# Mutations in a minibinder directed at an Ideonella alpha-L-fucosidase

The target was alpha-L-fucosidase from Ideonella sp.

Target sequence: PWQTDTCLGDWHYNRSIFDNHRYKDATTVIHRLCDIVSKNGNLLLSVPLRGDGTIDADERKTLEDIAAWMARNGEAIHGTRPWRTFGEGPTRVGGGMFSEGSSQPLTAEDIRFTTKGGALYAIALGWPRGAVLRIHALAEGSALAPGAIENVQAVGSPDSLGFTRTSRWLEVKLPDGLAGSPAVAVKIRGAVV

Starting binder sequence: MKEAKLKFSKGDLPLELKGPDPKGISEKTVKENAEIVKKVFNVTDEDPDFKKALKEYEELVSS

Backbone model:
């Protein structure tokens, strides 16, 4: 595994970033985390502290929003391995340090995959239109997923989700309560072998 | 030696809270920083890796 490092603001505390609201937001960090982990990387997140050791209010908000997402979705990240492909979707993400700030924003059509414990996690990097997640890699007959899909759940819920597998994709009906989440993760059993 | 750092990882998101100087960091601030790290990773004070990380941080702050 490889690691890339990022900072919420600068690598030292910089009052100007706080005063001008220039910290990275939680969505940006979560999207990068999903992209990096799907490609067998780690994301070091550095949070510079004030001289007295405190975290400023905007840094705290971002960390709390990340914590909320991780409390539900951390299963799809922690202790996972890459799948047969890292993901799919239209957005190109540049490699290396120089392209970090120049990448186009990731969208709900961008999906990243991780695996753990015989399950595949598919993480949409936004809220899919109509609350329907479409996963091309899991189409009926896909070489990446030749077996049957046995079950799909939203990560953090015991309830199964409705799904339909066609020659074009796997369609998953998402629960409306996840609208507004920075990224929506589903856990898929079956086919991933 | 001059940098106070609470660093903790539960896999693919290593997190570090770091400042320039451990001198003068209050016990309240140490507790507040520990709490946000526990929230990010959904761990408690009983997690042995978190215990180790917090002990190291406390030693830096107190030295």
């Amino acid at each position: 595994p490889w690691q890339t490092d990022t900072c919420l603001g600068d690598w030292h505390y910089n009052r100007s970033i706080f005063d001008n609201h220039r910290y990275k937001d939680a969505t940006t960090v979560i999207h990068r985390l999903c992209d990096i982990v799907s490609k067998n990387g780690n994301l070091l997140l550095s949070v510079p502290l004030r001289g007295d050791g405190t975290i400023d209010a905007d840094e705290r908000k971002t960390l709390e929003d990340i914590a909320a997402w991780m409390a539900r979705n951390g299963e799809a990240i922690h202790g996972t391995r890459p799948w047969r492909t890292f993901g799919e979707g239209p957005t190109r993400v540049g490699g290396g340090m120089f392209s970090e700030g120049s990448s186009q924003p990731l969208t709900a059509e961008d999906i990243r995959f991780t695996t753990k414990g015989g399950a595949l996690y598919a993480i949409a990097l936004g809220w899919p239109r109509g609350a329907v997640l479409r996963i091309h890699a899991l189409a009926e007959g896909s070489a990446l997923a030749p077996g049957a899909i046995e079950n799909v759940q939203a990560v953090g819920s015991p309830d199964s989700l409705g799904f339909t597998r066609t020659s074009r994709w796997l369609e998953v009906k998402l629960p409306d309560g996840l609208a507004g989440s920075p990224a929506v993760a589903v856990k898929i059993r079956g086919a991933v072998v | 030696m001059k940098e106070a750092k609470l660093k903790f990882s539960k896999g693919d998101l290593p997190l570090e809270l770091k400042g320039p100087d451990p001198k003068g960091i209050s016990e309240k601030t140490v507790k507040e920083n520990a709490e946000i790290v526990k929230k990010v990773f959904n761990v408690t004070d009983e997690d042995p890796d978190f215990k180790k990380a917090l002990k190291e941080y406390e030693e830096l702050v107190s030295s």

All structures and all effects of mutation were inferred from computed predictions rather than measured.

## Helix and strand contacts

The first candidate changed binder asparagine 33 to lysine, and its predicted binding was far weaker than that of the baseline, the starting design. Asn33, in the binder's helix, had hydrogen-bonded to the backbone of target Gly53. With lysine, the binder could not be placed reliably, suggesting that the longer, charged side chain was a poor substitute for the short amide.

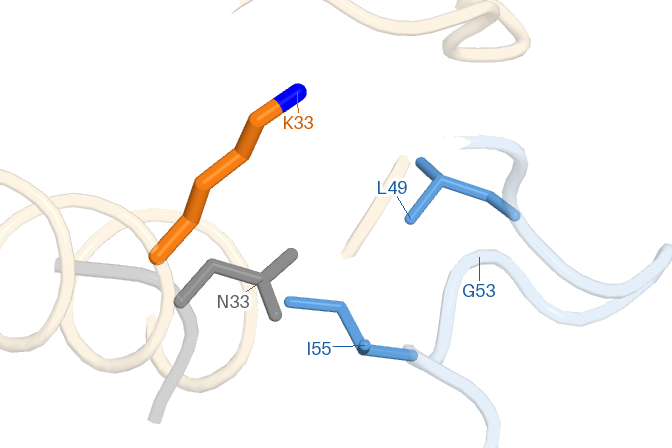
Asparagine 33 to lysine near target Leu49, Gly53 and Ile55, with the old side chain in gray, the new one in orange and target residues in blue. These views use one predicted model apiece and draw its polar contacts as dashes; a bond that most other predictions lack is treated as absent in the text.

Aspartate 12 to methionine was predicted to be roughly affinity-neutral, and the baseline was retained. Both residues at this binder loop position rested against target Val37 and formed a backbone hydrogen bond with target Leu43. That bond needs no particular side chain, which may explain the tolerance.

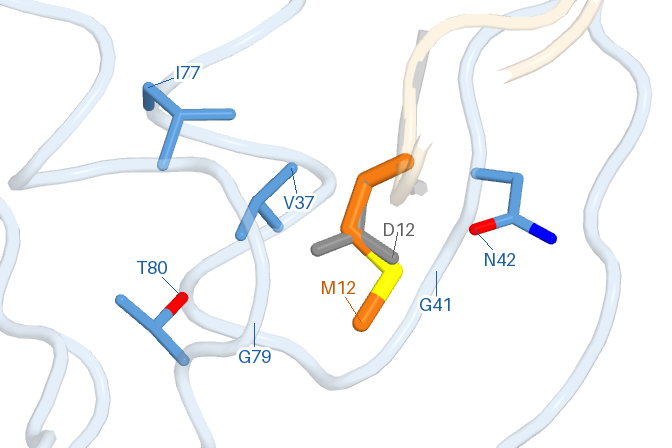
Aspartate 12 to methionine near target Val37, Gly41 and Asn42.

Leucine 15 to glutamate, glutamate 16 to aspartate and proline 20 to isoleucine were evaluated together, and the prediction was strongly unfavorable. No dependable complex emerged. In the binder's second strand, Leu15 had lain against target Leu45, while Glu16 had paired with the backbone of target Leu45 and Val47 and hydrogen-bonded to Ser46. Binder Pro20 had only grazed the target. A charge beside Leu45 or a shorter reach toward Ser46 could have been costly, but neither was isolated.

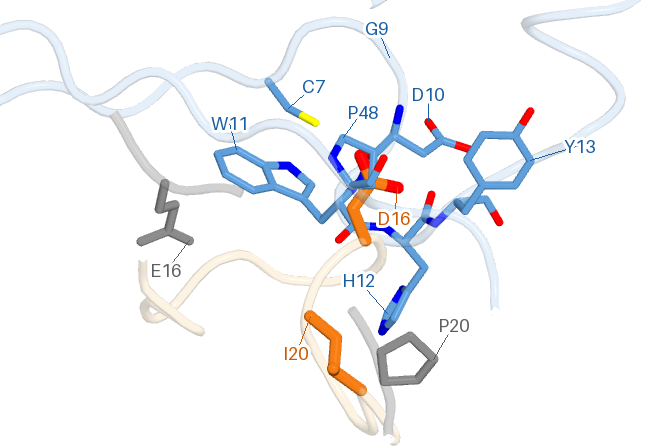
Glutamate 16 to aspartate and proline 20 to isoleucine, overlaid on the baseline pose near target Trp11, His12 and Pro48.

Glycine 11 to asparagine, glutamate 16 to alanine and glutamate 32 to glutamine presumably made the binder far inferior to the baseline. Binder positions 11 and 32 lost what little steady contact they had, and Ala16 kept neither the backbone pairing nor the bond to target Ser46. The binder shifted, gaining helix contacts but losing those from residues 12 to 14 to target Val37, Leu33 and Asn42. Glu16 may have helped hold the strand in place, although the three effects could not be separated.

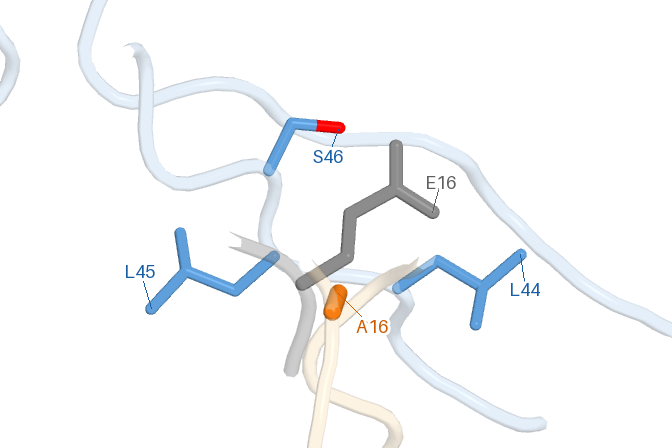
Glutamate 16 to alanine beside target Leu44, Leu45 and Ser46.

Lysine 10 to methionine, leucine 17 to alanine and isoleucine 36 to valine together greatly hindered predicted binding, leaving the binder's position uncertain. Lys10, in its first strand, had met target His78 through packing and a backbone hydrogen bond. Binder Leu17 had covered target Val47 and Leu49, and Ile36 had contacted target Leu63 and Glu64. Shrinking two hydrophobic side chains at once plausibly left the interface underfilled.

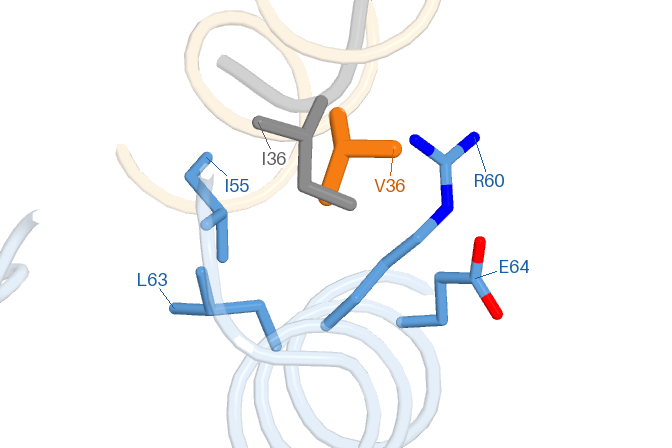
Isoleucine 36 to valine near target Ile55, Arg60, Leu63 and Glu64.

## The helix face opposite target Leu63

When isoleucine 36 to leucine was modeled alone, the complex was destabilized. Leu36 kept the contact with target Leu63 but not Glu64, and binder Phe41 lost its contact with target His78. Because the two side chains are isomers, shape probably mattered here as well as hydrophobicity.

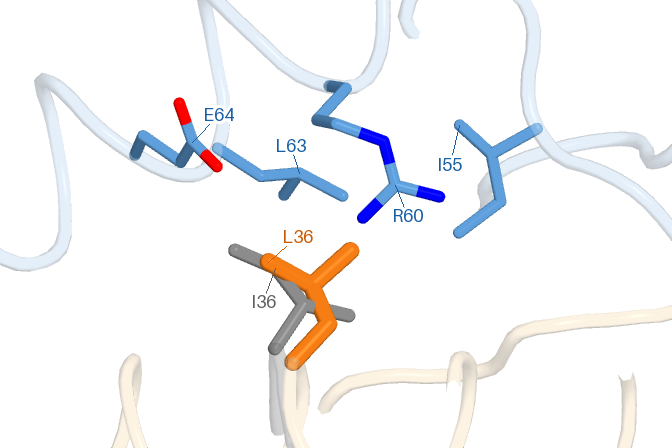
Isoleucine 36 to leucine near target Ile55, Arg60, Leu63 and Glu64.

The next candidate combined glycine 19 to alanine, isoleucine 36 to methionine and lysine 39 to valine. Its predicted binding was stronger, and it became the baseline. Met36 contacted target Ile55, Arg60 and Leu63, perhaps because an unbranched, flexible chain could follow that surface. Binder Ala19 brushed the target loop at Leu49, Arg50 and Gly53, while Val39 only skimmed target Ala67. Binder Lys18 gained a hydrogen bond to the backbone of target Trp11, although Phe41 again left target His78. The gain could not be assigned to one mutation.

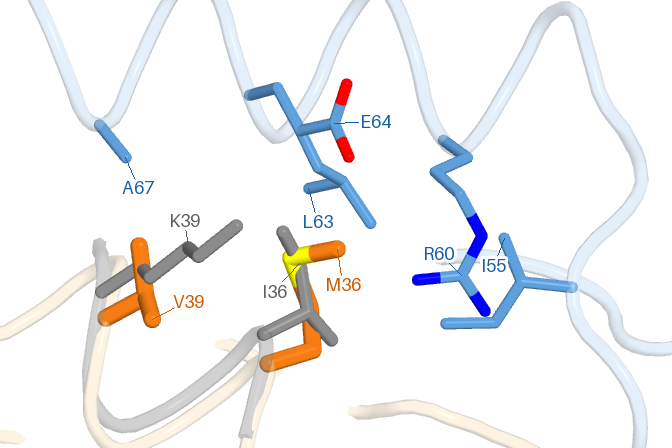
Isoleucine 36 to methionine and lysine 39 to valine near target Ile55, Arg60, Leu63, Glu64 and Ala67.

Methionine 36 to tryptophan was predicted to reduce affinity sharply. Trp36 still reached target Ile55 and Arg60 but lost Leu63, suggesting that the large, rigid ring could not settle where methionine had.

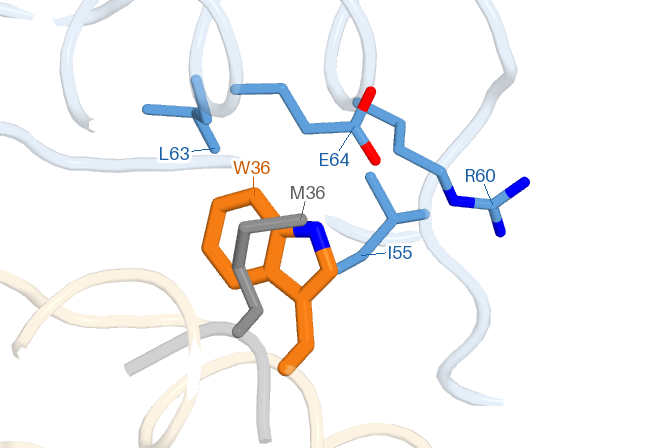
Methionine 36 to tryptophan near target Ile55, Arg60, Leu63 and Glu64.

## The paired strand and neighboring contacts

For leucine 15 to valine, leucine 17 to phenylalanine and glycine 24 to glutamine together, the computed effect was strongly unfavorable. Val15 still met target Leu45, and Gln24 lay loosely beside target Gly51 and Asp52. Phe17 added target Ile55 and Leu63 to the Val47 and Leu49 contacts. However, binder Glu16 lost its contact with target Leu44 and its hydrogen bond to Ser46, and Lys18 lost its bond to target Trp11. The altered side chains may have disturbed the strand's seating, outweighing the added packing.

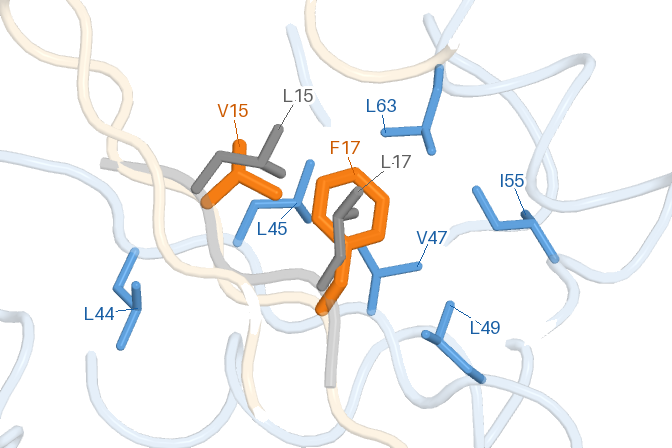
Leucine 17 to phenylalanine and leucine 15 to valine near target Leu45, Val47, Leu49, Ile55 and Leu63.

Alanine 19 to leucine presumably left the binder inferior to the baseline. Leu19 pressed more firmly against target Leu49, and binder Ile25 moved from target Gly53 to Asp52. Binder Pro20 and Thr29 lost their contacts with target Gly51 and Thr54, respectively. The extra bulk apparently pushed neighboring residues away from this target loop.

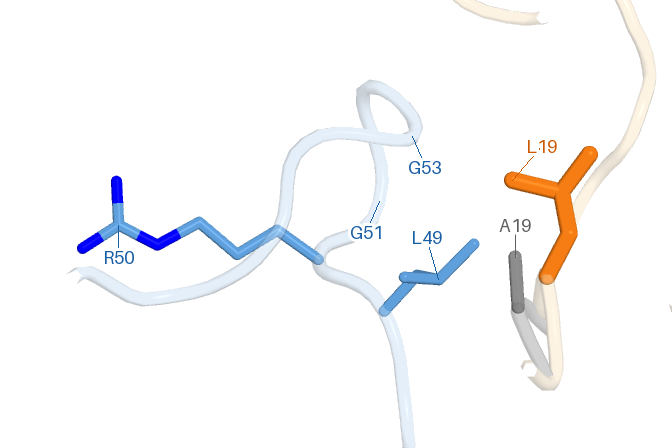
Alanine 19 to leucine beside target Leu49, Arg50, Gly51 and Gly53.

The combination of leucine 17 to arginine, asparagine 33 to serine and methionine 36 to serine severely hindered predicted binding, and no reliable arrangement was found. It introduced a charge where Leu17 had faced target Val47 and Leu49, shortened the hydrogen-bond partner of target Gly53, and removed most of the side chain covering target Ile55 and Leu63. Any of these could have contributed.

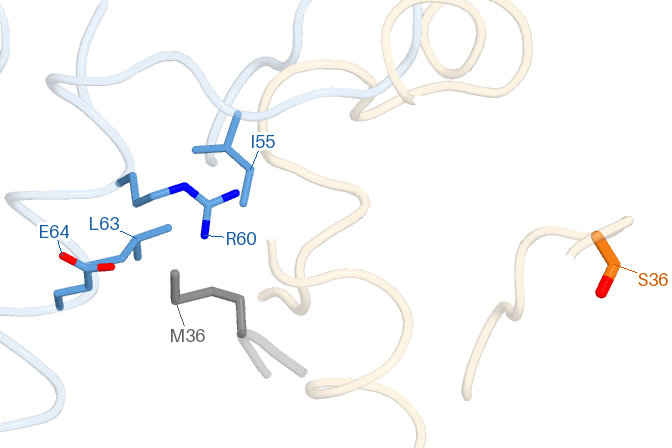
Methionine 36 to serine, overlaid on the baseline pose near target Ile55, Arg60, Leu63 and Glu64.

Modeling glycine 11 to phenylalanine, leucine 15 to alanine and leucine 17 to alanine greatly destabilized the complex, which had no well-defined geometry. Binder Gly11 had made only slight contact with target His78, whereas the leucines had covered target Leu45, Val47 and Leu49. Losing that cover was a likely cause, though the new ring could also have interfered.

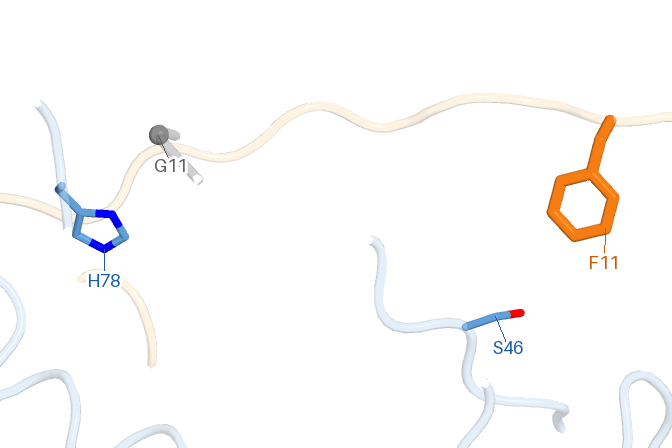
Glycine 11 to phenylalanine, overlaid on the baseline pose near target Ser46 and His78.

Proline 14 to isoleucine gave stronger predicted binding, and this candidate became the baseline. Pro14, in the binder's second strand, had contacted target Asn42 and Leu44 and formed a backbone hydrogen bond with Leu45. Ile14 gave up Asn42, kept the others and added a backbone bond with target Leu43. Proline lacks a backbone NH, so isoleucine, which has one and favors strands, probably completed the pairing. Elsewhere, binder Lys10 regained packing against target His78, and Glu16 lost contact with target Leu44.

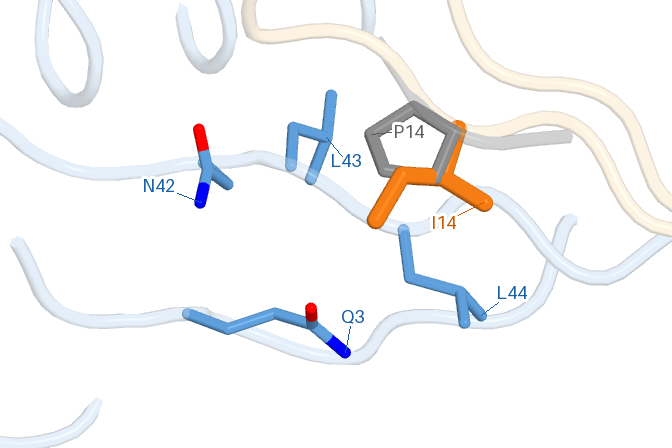
Proline 14 to isoleucine near target Gln3, Asn42, Leu43 and Leu44.

## The flanking loops and helix

Glycine 11 to aspartate was computed to be about affinity-neutral and was not carried forward. Where glycine had made only glancing contacts, Asp11 rested on target His78 and hydrogen-bonded to the backbone of Gly79. Binder Lys10 lost its backbone bond to His78, so the gain and loss may have canceled.

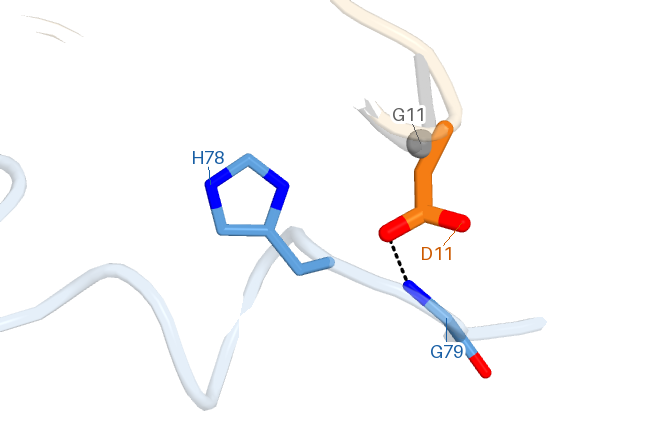
Glycine 11 to aspartate beside target His78 and Gly79.

Alanine 19 to threonine, isoleucine 25 to threonine and methionine 36 to isoleucine were jointly predicted to be unfavorable. Ile36 reached the same target residues as methionine, and Thr19 remained in light contact with the target loop. Thr25, in a binder loop, only grazed target Gly53, against which isoleucine had sat firmly. Binder Lys18 lost its bond to target Trp11, while Glu16 and Pro20 gained contacts with target Leu44 and Arg50, respectively. The losses may explain the decline, but no single mutation could be blamed.

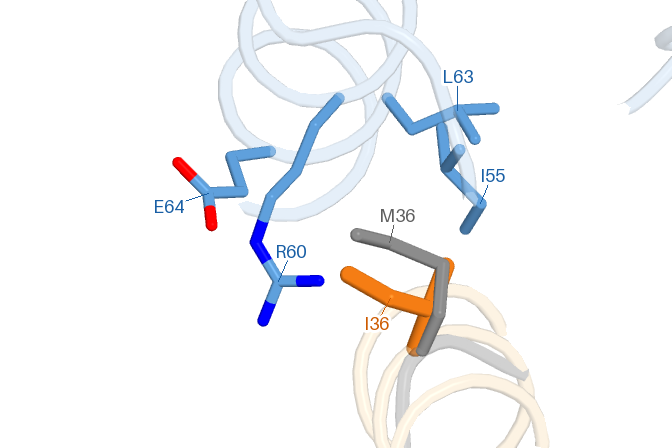
Methionine 36 to isoleucine near target Ile55, Arg60, Leu63 and Glu64.

## The resulting interface

The best design carried proline 14 to isoleucine, glycine 19 to alanine, isoleucine 36 to methionine and lysine 39 to valine. Its interface was modeled with confidence, and its predicted binding was far stronger than that of the starting design.

Final binder sequence: MKEAKLKFSKGDLILELKAPDPKGISEKTVKENAEMVKVVFNVTDEDPDFKKALKEYEELVSS

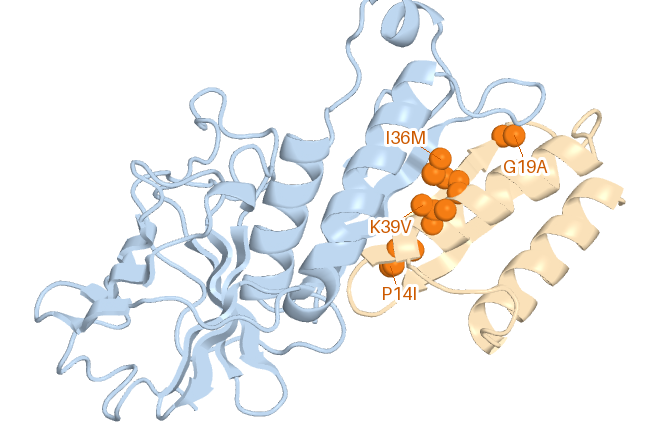
The whole final complex, with the target in pale blue, the binder in pale orange and side chains differing from the start as orange spheres.

The predictions favored a binder strand, with its preceding loop, paired backbone to backbone along target residues 43 to 49, with isoleucine rather than proline at binder position 14. Leucines at 13, 15 and 17 covered target Leu33, Leu43, Leu45, Val47 and Leu49, while Glu16 and Lys18 hydrogen-bonded to target Ser46 and Trp11. Every candidate altering positions 15 to 17 fared far worse, although each carried several mutations.

In the binder's helix, the predictions favored Asn33 for its bond to target Gly53, and a flexible hydrophobic residue at 36 spanning target Ile55, Arg60 and Leu63. A small residue at 19 appeared to let binder Ile25 and Thr29 stay against the target loop. Positions 11 and 12 each tolerated a substitution without clear gain. The mutations to avoid, on these predictions, were lysine at 33, leucine or tryptophan at 36, leucine at 19, and probably small or charged replacements for the strand leucines.